Student: The target is a response regulator transcription factor from Prevotella, possibly just one domain of it.

Target sequence: MNKTIENSARILVVDDHPIVRKGIAALLCHTTAATIAEASCAAEAIDISRKQSVDIAVIDLELPDANGLQLITRLRCTMPKTRIVVYTMHEEPWIIDELQDANVDAIVLKGDDPYELQMAVESVKIGIGYYSSRFKKCADNAPGHLTEREKEVLQMMCDGMSSKLIAEKMCVSENTVEYHRKQILRRIGAKNNVQAVSIALKEGLLPMI

Starting minibinder: SPETRVYVFSYRPQTGEFRRFVRTIPDGAPLTLRDLGLPDGDYPLRLVFEDPDGNKTPVRVRARIEN

Predicted structure:
Amino acid sequence: MNKTIENSARILVVDDHPIVRKGIAALLCHTTAATIAEASCAAEAIDISRKQSVDIAVIDLELPDANGLQLITRLRCTMPKTRIVVYTMHEEPWIIDELQDANVDAIVLKGDDPYELQMAVESVKIGIGYYSSRFKKCADNAPGHLTEREKEVLQMMCDGMSSKLIAEKMCVSENTVEYHRKQILRRIGAKNNVQAVSIALKEGLLPMI
Amino acid sequence: SPETRVYVFSYRPQTGEFRRFVRTIPDGAPLTLRDLGLPDGDYPLRLVFEDPDGNKTPVRVRARIEN
Repeated sequence: MNKTIENSARILVVDDHPIVRKGIAALLCHTTAATIAEASCAAEAIDISRKQSVDIAVIDLELPDANGLQLITRLRCTMPKTRIVVYTMHEEPWIIDELQDANVDAIVLKGDDPYELQMAVESVKIGIGYYSSRFKKCADNAPGHLTEREKEVLQMMCDGMSSKLIAEKMCVSENTVEYHRKQILRRIGAKNNVQAVSIALKEGLLPMI
Repeated sequence: SPETRVYVFSYRPQTGEFRRFVRTIPDGAPLTLRDLGLPDGDYPLRLVFEDPDGNKTPVRVRARIEN
């Protein structure tokens, strides 16, 4: 259980878009007692984390030098008490699934009203989690939860692999791969493998390219 | 008698105003929103109730404020 930050919070804002990053910093300074450090990339965020205490990190997932989820993993090693707020444009179902598993303290989408970020930071400051209304809607609307095995199979299908090659790569029988393919079709509402690949690409079910 | 700390977060879409309030009330006592000094209106509120042990319970309400 996280305790309330009673005083000014040390907030790190990580976003590579200068206007967005400065807008976030300004919004948060007017919302709560805070001192803001800014980073434009993962490397800067890591450098700041080594030199300063950070209570709350507001992190965009799209960074020029790393995936923001990778940054979060690294920050948890160097700053295990830092509370993490994800603030991202990305609403693809696979990102939504990754974020649900990341155990971050708050998730706000850049498509949300700005007050959702204010709510998130204040909630996190008092030691409670916050998931924005838009994130919850995206999570509720995600296709039936693909298992990790199903995600692996779907990725290889999108790479154009046959069941035989998938089975070899996964060290399983072809019957096991066909079972996963059938479950994928059922869960995403595809009639055949070609349609499943089309849906996966069109709806962003996987981290493609 | 035990007391509860209540955080009230309000947002007024018409103006973009975000407000934070902290109150301490006896456990089980009603929270009076009228005393927050909010203008008349319908508000999406986030309430967070903290018991003496530090356990926090969030509640979303929509409240009509009439002063």

All structures and effects discussed here are a model's predictions, unverified by experiment.

Is binding impaired by Arg5Gln + Phe9Asn in the binder?

Tutor: Yes, it is predicted to be. These mutations remove a charge and an aromatic ring from strand 1. Neither the starting design nor the variant docks convincingly, so contacts can't explain the decline.

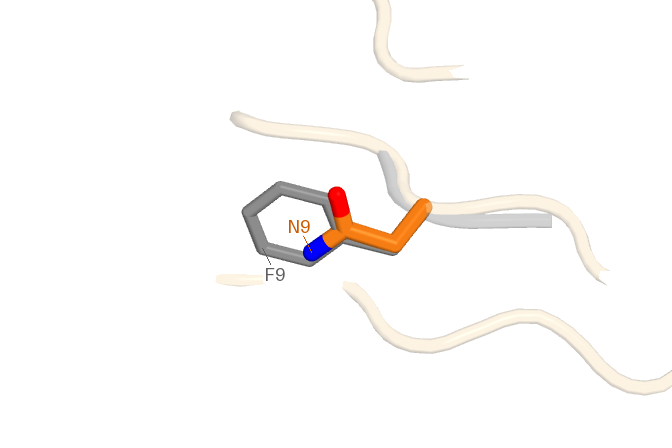
Phe9Asn, with the old binder laid onto the new pose and no target residue close enough to draw; close-ups show old side chains gray, new ones orange and target residues blue. Throughout, dashed lines are the polar contacts of just the one model drawn; the text goes by what most predictions agree on, which may be fewer bonds.

Student: Is Phe18Asn + Arg20Lys favourable or unfavourable?

Tutor: Unfavourable, in the model. Strand 2 trades a ring for a small amide and keeps its positive charge at position 20. There is still no reliable pose, so the starting design remains the current lead.

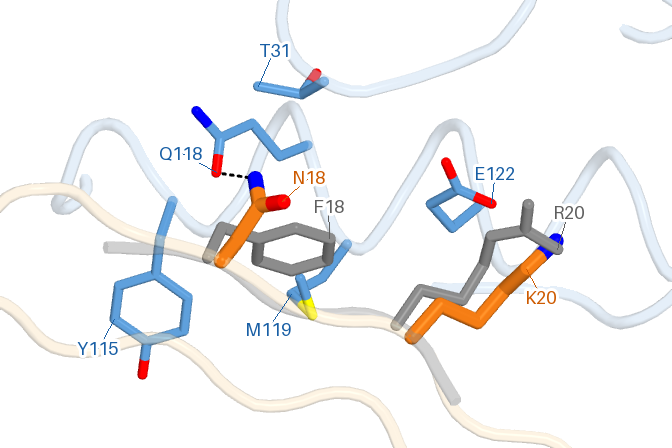
Phe18Asn + Arg20Lys, with target Thr31, Tyr115, Gln118, Met119 and Glu122.

Student: Would you keep Phe9Met + Arg20Ser or drop it?

Tutor: Keep it; predicted binding improves greatly, and this becomes the current lead. A definite pose emerges, with binder Met9 against the target's helical residues Met119, Glu122 and Ser123, and binder Ser20 touching and hydrogen-bonding to Glu122. Flexible methionine and small serine may let the sheet settle closer to the helix, though their contributions can't be separated.

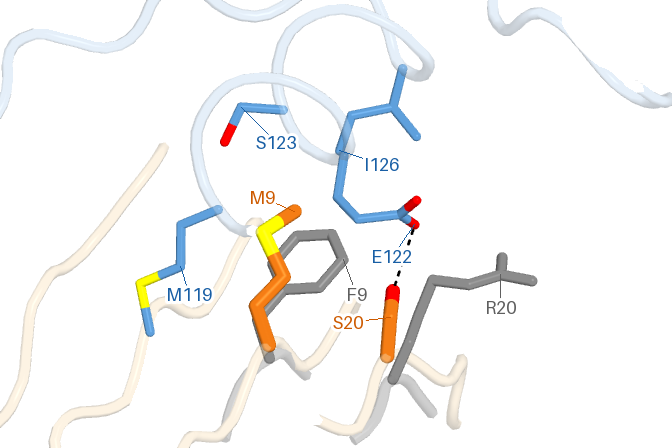
Phe9Met + Arg20Ser, with target Met119, Glu122, Ser123 and Ile126.

Student: Would Phe18Asn + Arg46Ile be a step backward?

Tutor: Yes, predicted binding worsens sharply, and the pose becomes uncertain. In the current lead, Phe18 rests against target Thr31, Gln118, Met119 and Glu122. Arg46, on strand 3, lies along target Met119 and Tyr130 and hydrogen-bonds to Ser123 and the Gly129 backbone. Either replacement could be responsible.

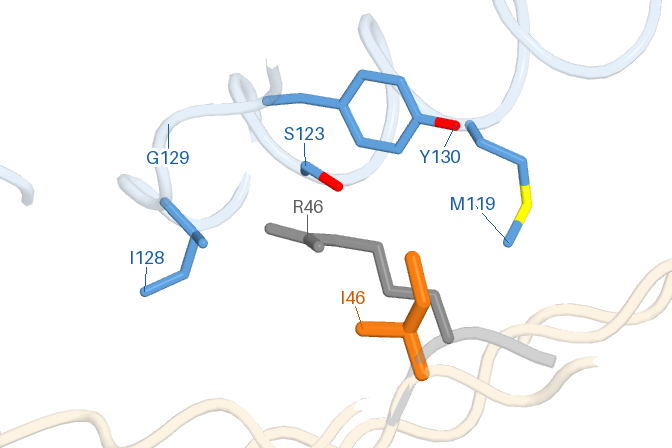
Arg46Ile, with target Met119, Ser123, Gly129 and Tyr130.

Student: True or false: Ala29Ser binds less tightly than the current lead.

Tutor: False; computed binding is roughly equal. This loop position makes no lasting target contact with or without the hydroxyl. The mutation isn't carried forward.

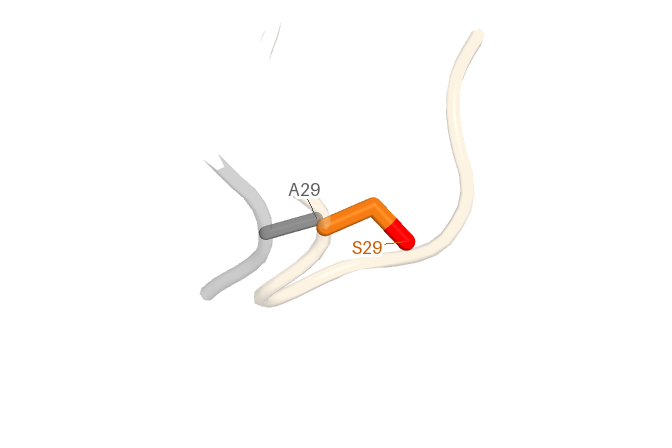
Ala29Ser, with no target residue close enough to draw.

Student: Does Asp27Tyr compromise recognition of the target?

Tutor: No, recognition is predicted to be essentially unaffected. In this loop, neither the acid nor the aromatic ring finds a steady partner on the target. Asp27 stays.

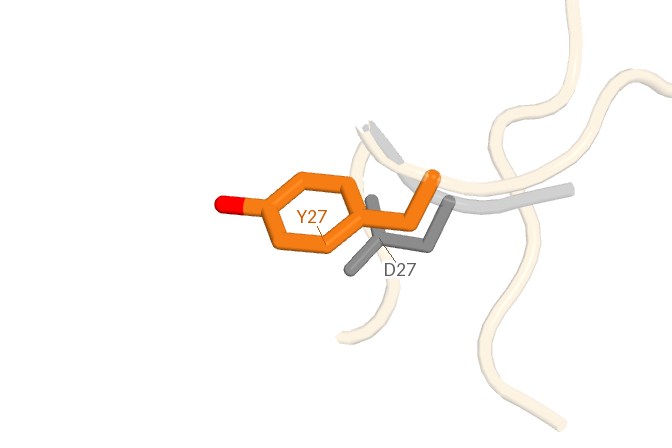
Asp27Tyr, with no target residue near enough to show.

Student: Is binding impaired by Tyr7Phe?

Tutor: No, the model has it preserved. Either ring on strand 1 leans on target Ile126, suggesting the hydroxyl is dispensable. Binder Lys56 loses its hydrogen bond to target Thr4 at no evident cost. With no gain, Tyr7 stays.

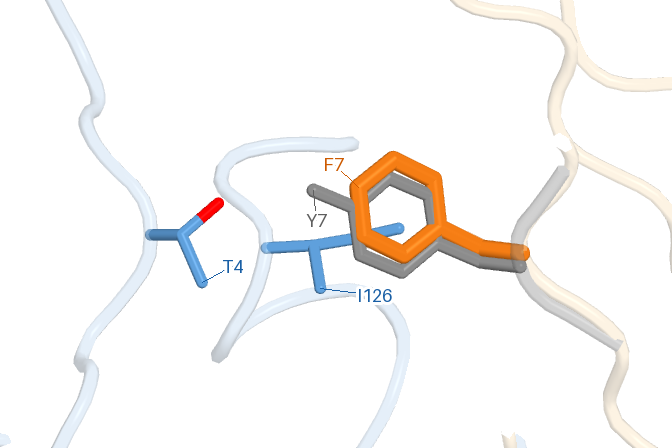
Tyr7Phe, with target Thr4 and Ile126.

Student: Is Phe18Asn + Val48Ile favourable or unfavourable?

Tutor: Strongly unfavourable, by prediction, with no dependable pose left. Val48, on strand 3, touches target Ile126 in the current lead, and isoleucine might crowd that spot. But the Phe18 ring is gone too, so I can't blame isoleucine.

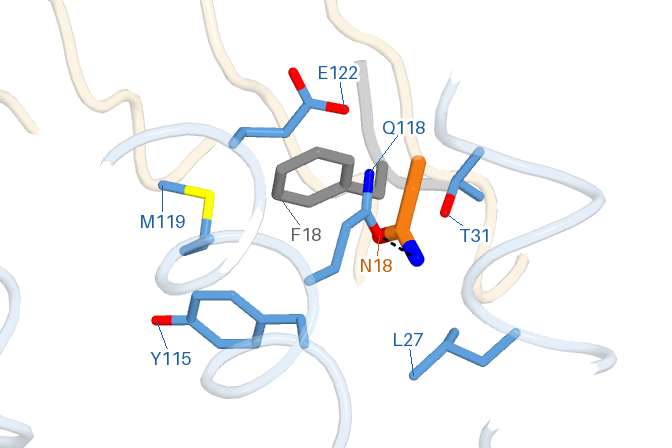
Phe18Asn, with target Thr31, Gln118, Met119 and Glu122.

Student: Keep or drop Pro58Tyr + Arg60Phe?

Tutor: Drop it; modelled binding suffers badly. Both sit on strand 4. Tyr58 meets target Ile128 as proline does. Arg60, however, forms a salt bridge with target Glu116 and hydrogen bonds to Tyr130 and Ser133, despite the like charge of nearby Lys136, whereas Phe60 holds no steady contact. The Lys56 bond to target Thr4 also goes. Losing arginine's polar network is the likeliest cause, though it isn't isolated.

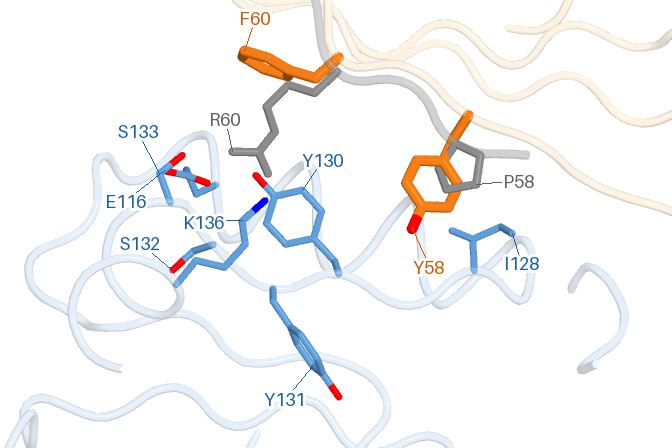
Pro58Tyr + Arg60Phe, with target Glu116, Ile128, Tyr130, Ser133 and Lys136.

Student: Would Arg46Phe + Lys56Gln set the binder back?

Tutor: Yes, a long way in the predictions, and the variant no longer docks reliably. Phenylalanine can't make Arg46's hydrogen bonds and may fit poorly beside target Met119 and Tyr130. Glutamine may be too short to replace Lys56, which reaches from strand 4 across target Ile128 and hydrogen-bonds to Thr4 and the Ile126 backbone. Either could matter.

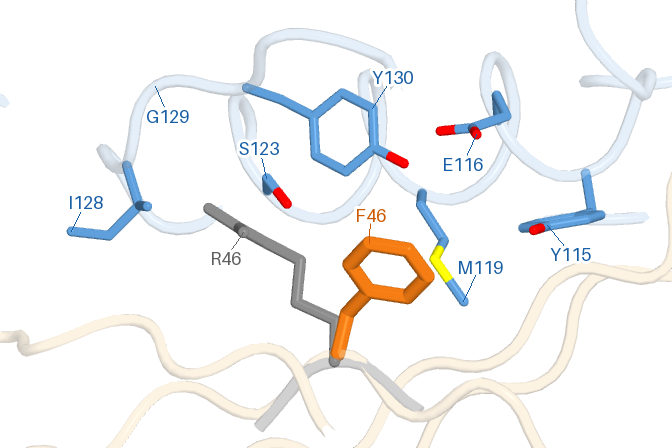
Arg46Phe, with the variant laid onto the earlier design's pose beside target Met119, Ser123, Gly129 and Tyr130.

Student: True or false: Phe18Gln binds less tightly than the current lead.

Tutor: True, predicted binding is far weaker. This mutation alone is enough to unsettle the pose. A polar amide presumably can't replace the broad ring covering target Thr31, Gln118, Met119 and Glu122. That also casts suspicion on Phe18Asn in the earlier pairs.

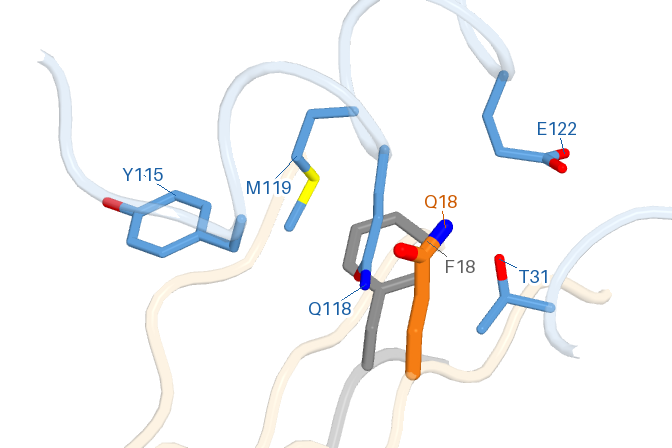
Phe18Gln, with target Thr31, Gln118, Met119 and Glu122.

Student: Does Pro13Glu compromise recognition?

Tutor: No, modelled recognition improves, making this the current lead. Neither residue in this loop steadily touches the target, although binder Val48 gains contact with target Ile128. Replacing rigid proline might let the strands adjust, but the contacts don't establish why it helps.

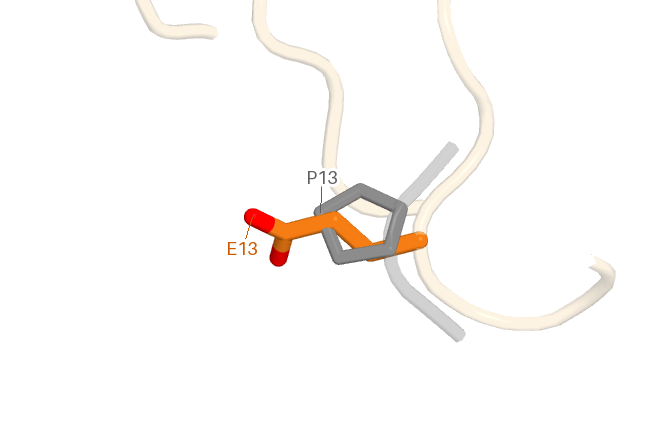
Pro13Glu, with no target residue close enough to draw.

Student: Is binding impaired by Tyr11Gln + Pro44Lys?

Tutor: Yes, severely, according to the model. Tyr11 on strand 1 and Pro44 on strand 3 both press against target Tyr115. Their replacements still touch it, and Lys44 even adds a salt bridge to target Asp113. Two rings may cradle that tyrosine better than two flexible polar chains, and the new charge pair doesn't compensate.

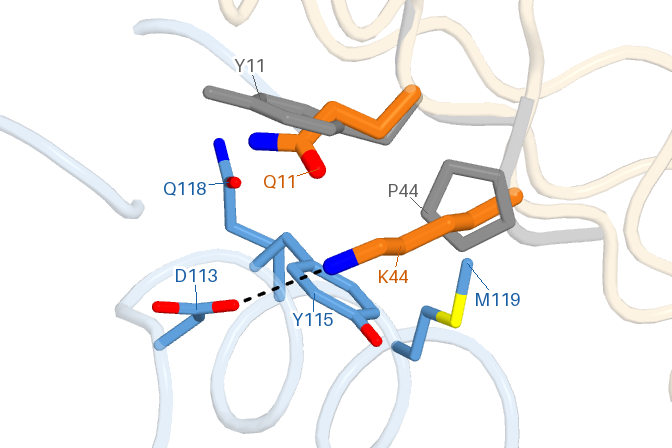
Tyr11Gln + Pro44Lys, with target Asp113, Tyr115, Gln118 and Met119.

Student: Is Tyr7Phe + Leu45Tyr favourable or unfavourable?

Tutor: Very unfavourable, as computed. Phe7 keeps target Ile126 and adds Thr4, while position 45 on strand 3 only grazes target Met119 either way. Binder Arg5 gains a salt bridge to target Glu6 and Lys56 contacts Ile128, but Arg60 loses its bond to Ser133. These shifts don't explain so large a drop. Since Tyr7Phe alone was neutral in an earlier lead, I suspect the bulkier Tyr45 disturbs the binder's own packing.

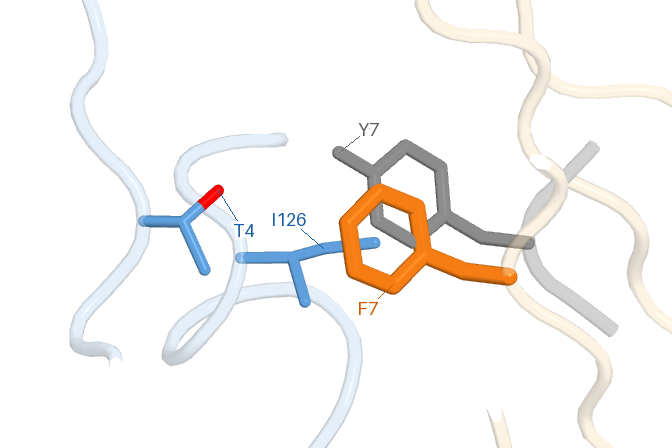
Tyr7Phe, with target Thr4 and Ile126.

Student: Would you keep Glu3Leu?

Tutor: It hardly matters; expected binding doesn't shift. Early in strand 1, neither the charged nor the greasy side chain engages the target steadily. The current lead retains Glu3.

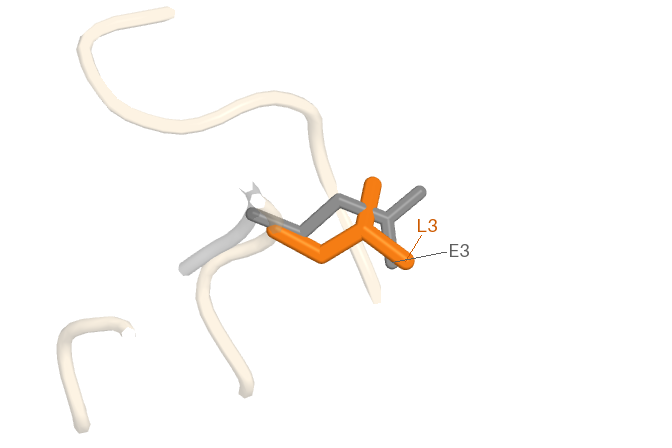
Glu3Leu, with no target residue near enough to show.

Student: Would Leu33Ala + Arg46Asn be a step backward?

Tutor: No, a predicted step forward, and it becomes the current lead. Loop position 33 has no stable target contact before or after. Asn46 still nestles against target Met119 and Tyr130 but gives up arginine's hydrogen bonds to Ser123 and Gly129, so those appear dispensable. Binder Lys56 gains packing on target Ile128, and Arg60 gains it on Tyr130 while losing its Ser133 bond. A compact residue at 46 may let neighbours sit closer, though Ala33 could contribute.

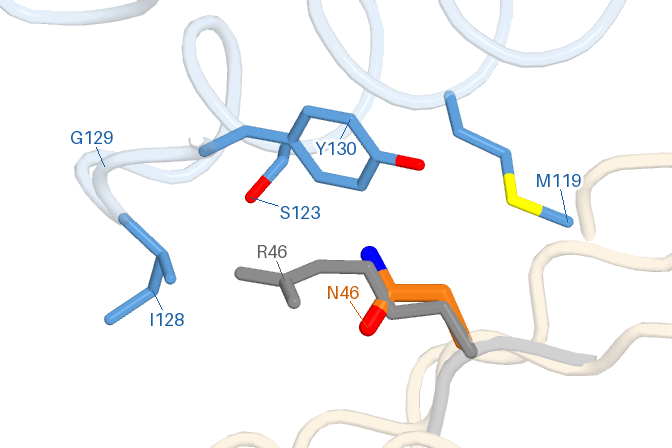
Arg46Asn, with target Met119, Ser123, Gly129 and Tyr130.

Student: True or false: Phe18Trp + Pro44Lys binds less tightly than the current lead.

Tutor: True, its predicted binding is weaker. Trp18 keeps phenylalanine's partners and adds a hydrogen bond to the backbone of target Thr31. Lys44 still touches target Tyr115 and hydrogen-bonds to it. Binder Tyr7 and Val22 pick up target Ile5, but Ser20 loses its packing on Glu122 and Lys56 its bond to Thr4. The larger ring may shift the sheet, or proline may be missed.

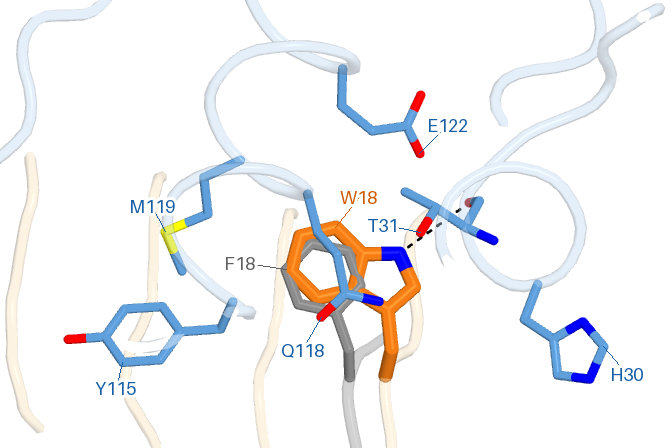
Phe18Trp, with target Thr31, Gln118, Met119 and Glu122.

Student: Which design comes out best overall?

Tutor: The one carrying Phe9Met + Pro13Glu + Arg20Ser + Leu33Ala + Arg46Asn. It has a confidently modelled interface and is predicted to bind far better than the start.

Final sequence: SPETRVYVMSYREQTGEFRSFVRTIPDGAPLTARDLGLPDGDYPLNLVFEDPDGNKTPVRVRARIEN

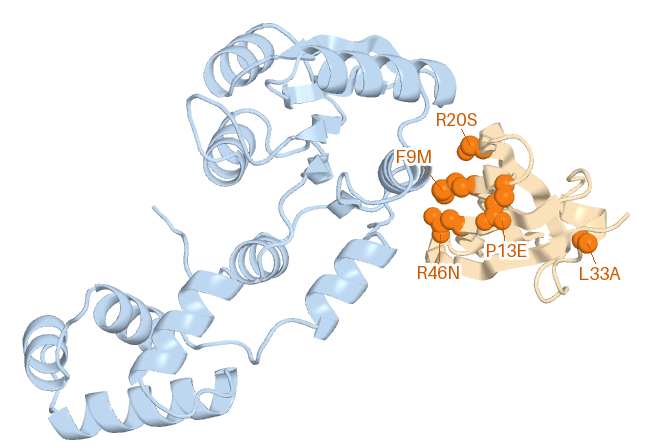
The final complex, with the target pale blue, the binder pale orange and side chains that differ from the start as orange spheres.

Student: What does this target want from a binder?

Tutor: The predictions favor a sheet laid across the target's helix from Tyr115 to Ile126 and the following loop. On the helix, they favor an aromatic ring at binder position 18 and flexible Met9 beside target Met119, small Ser20 bonding to Glu122, and the Tyr11 and Pro44 rings against Tyr115. Binder Tyr7 or Phe7, Val48 and Pro58 supply nonpolar cover for target Ile126 and Ile128.

Toward the loop, they favor compact Asn46 against target Met119 and Tyr130, long Lys56 reaching Thr4 and the Ile126 backbone, and positive Arg60 pairing with Glu116. Away from the contacts, Glu13 helps and Ala33 accompanies a gain, while the swaps at 3, 27 and 29 change little.

The clearest thing to avoid is a polar amide in place of Phe18. Hydrophobic replacements at 46 or 60, tyrosine at 45 and lysine at 44 also look risky, although each appears only alongside another mutation. In these models, an extra hydrogen bond or salt bridge is no guarantee of a better binder.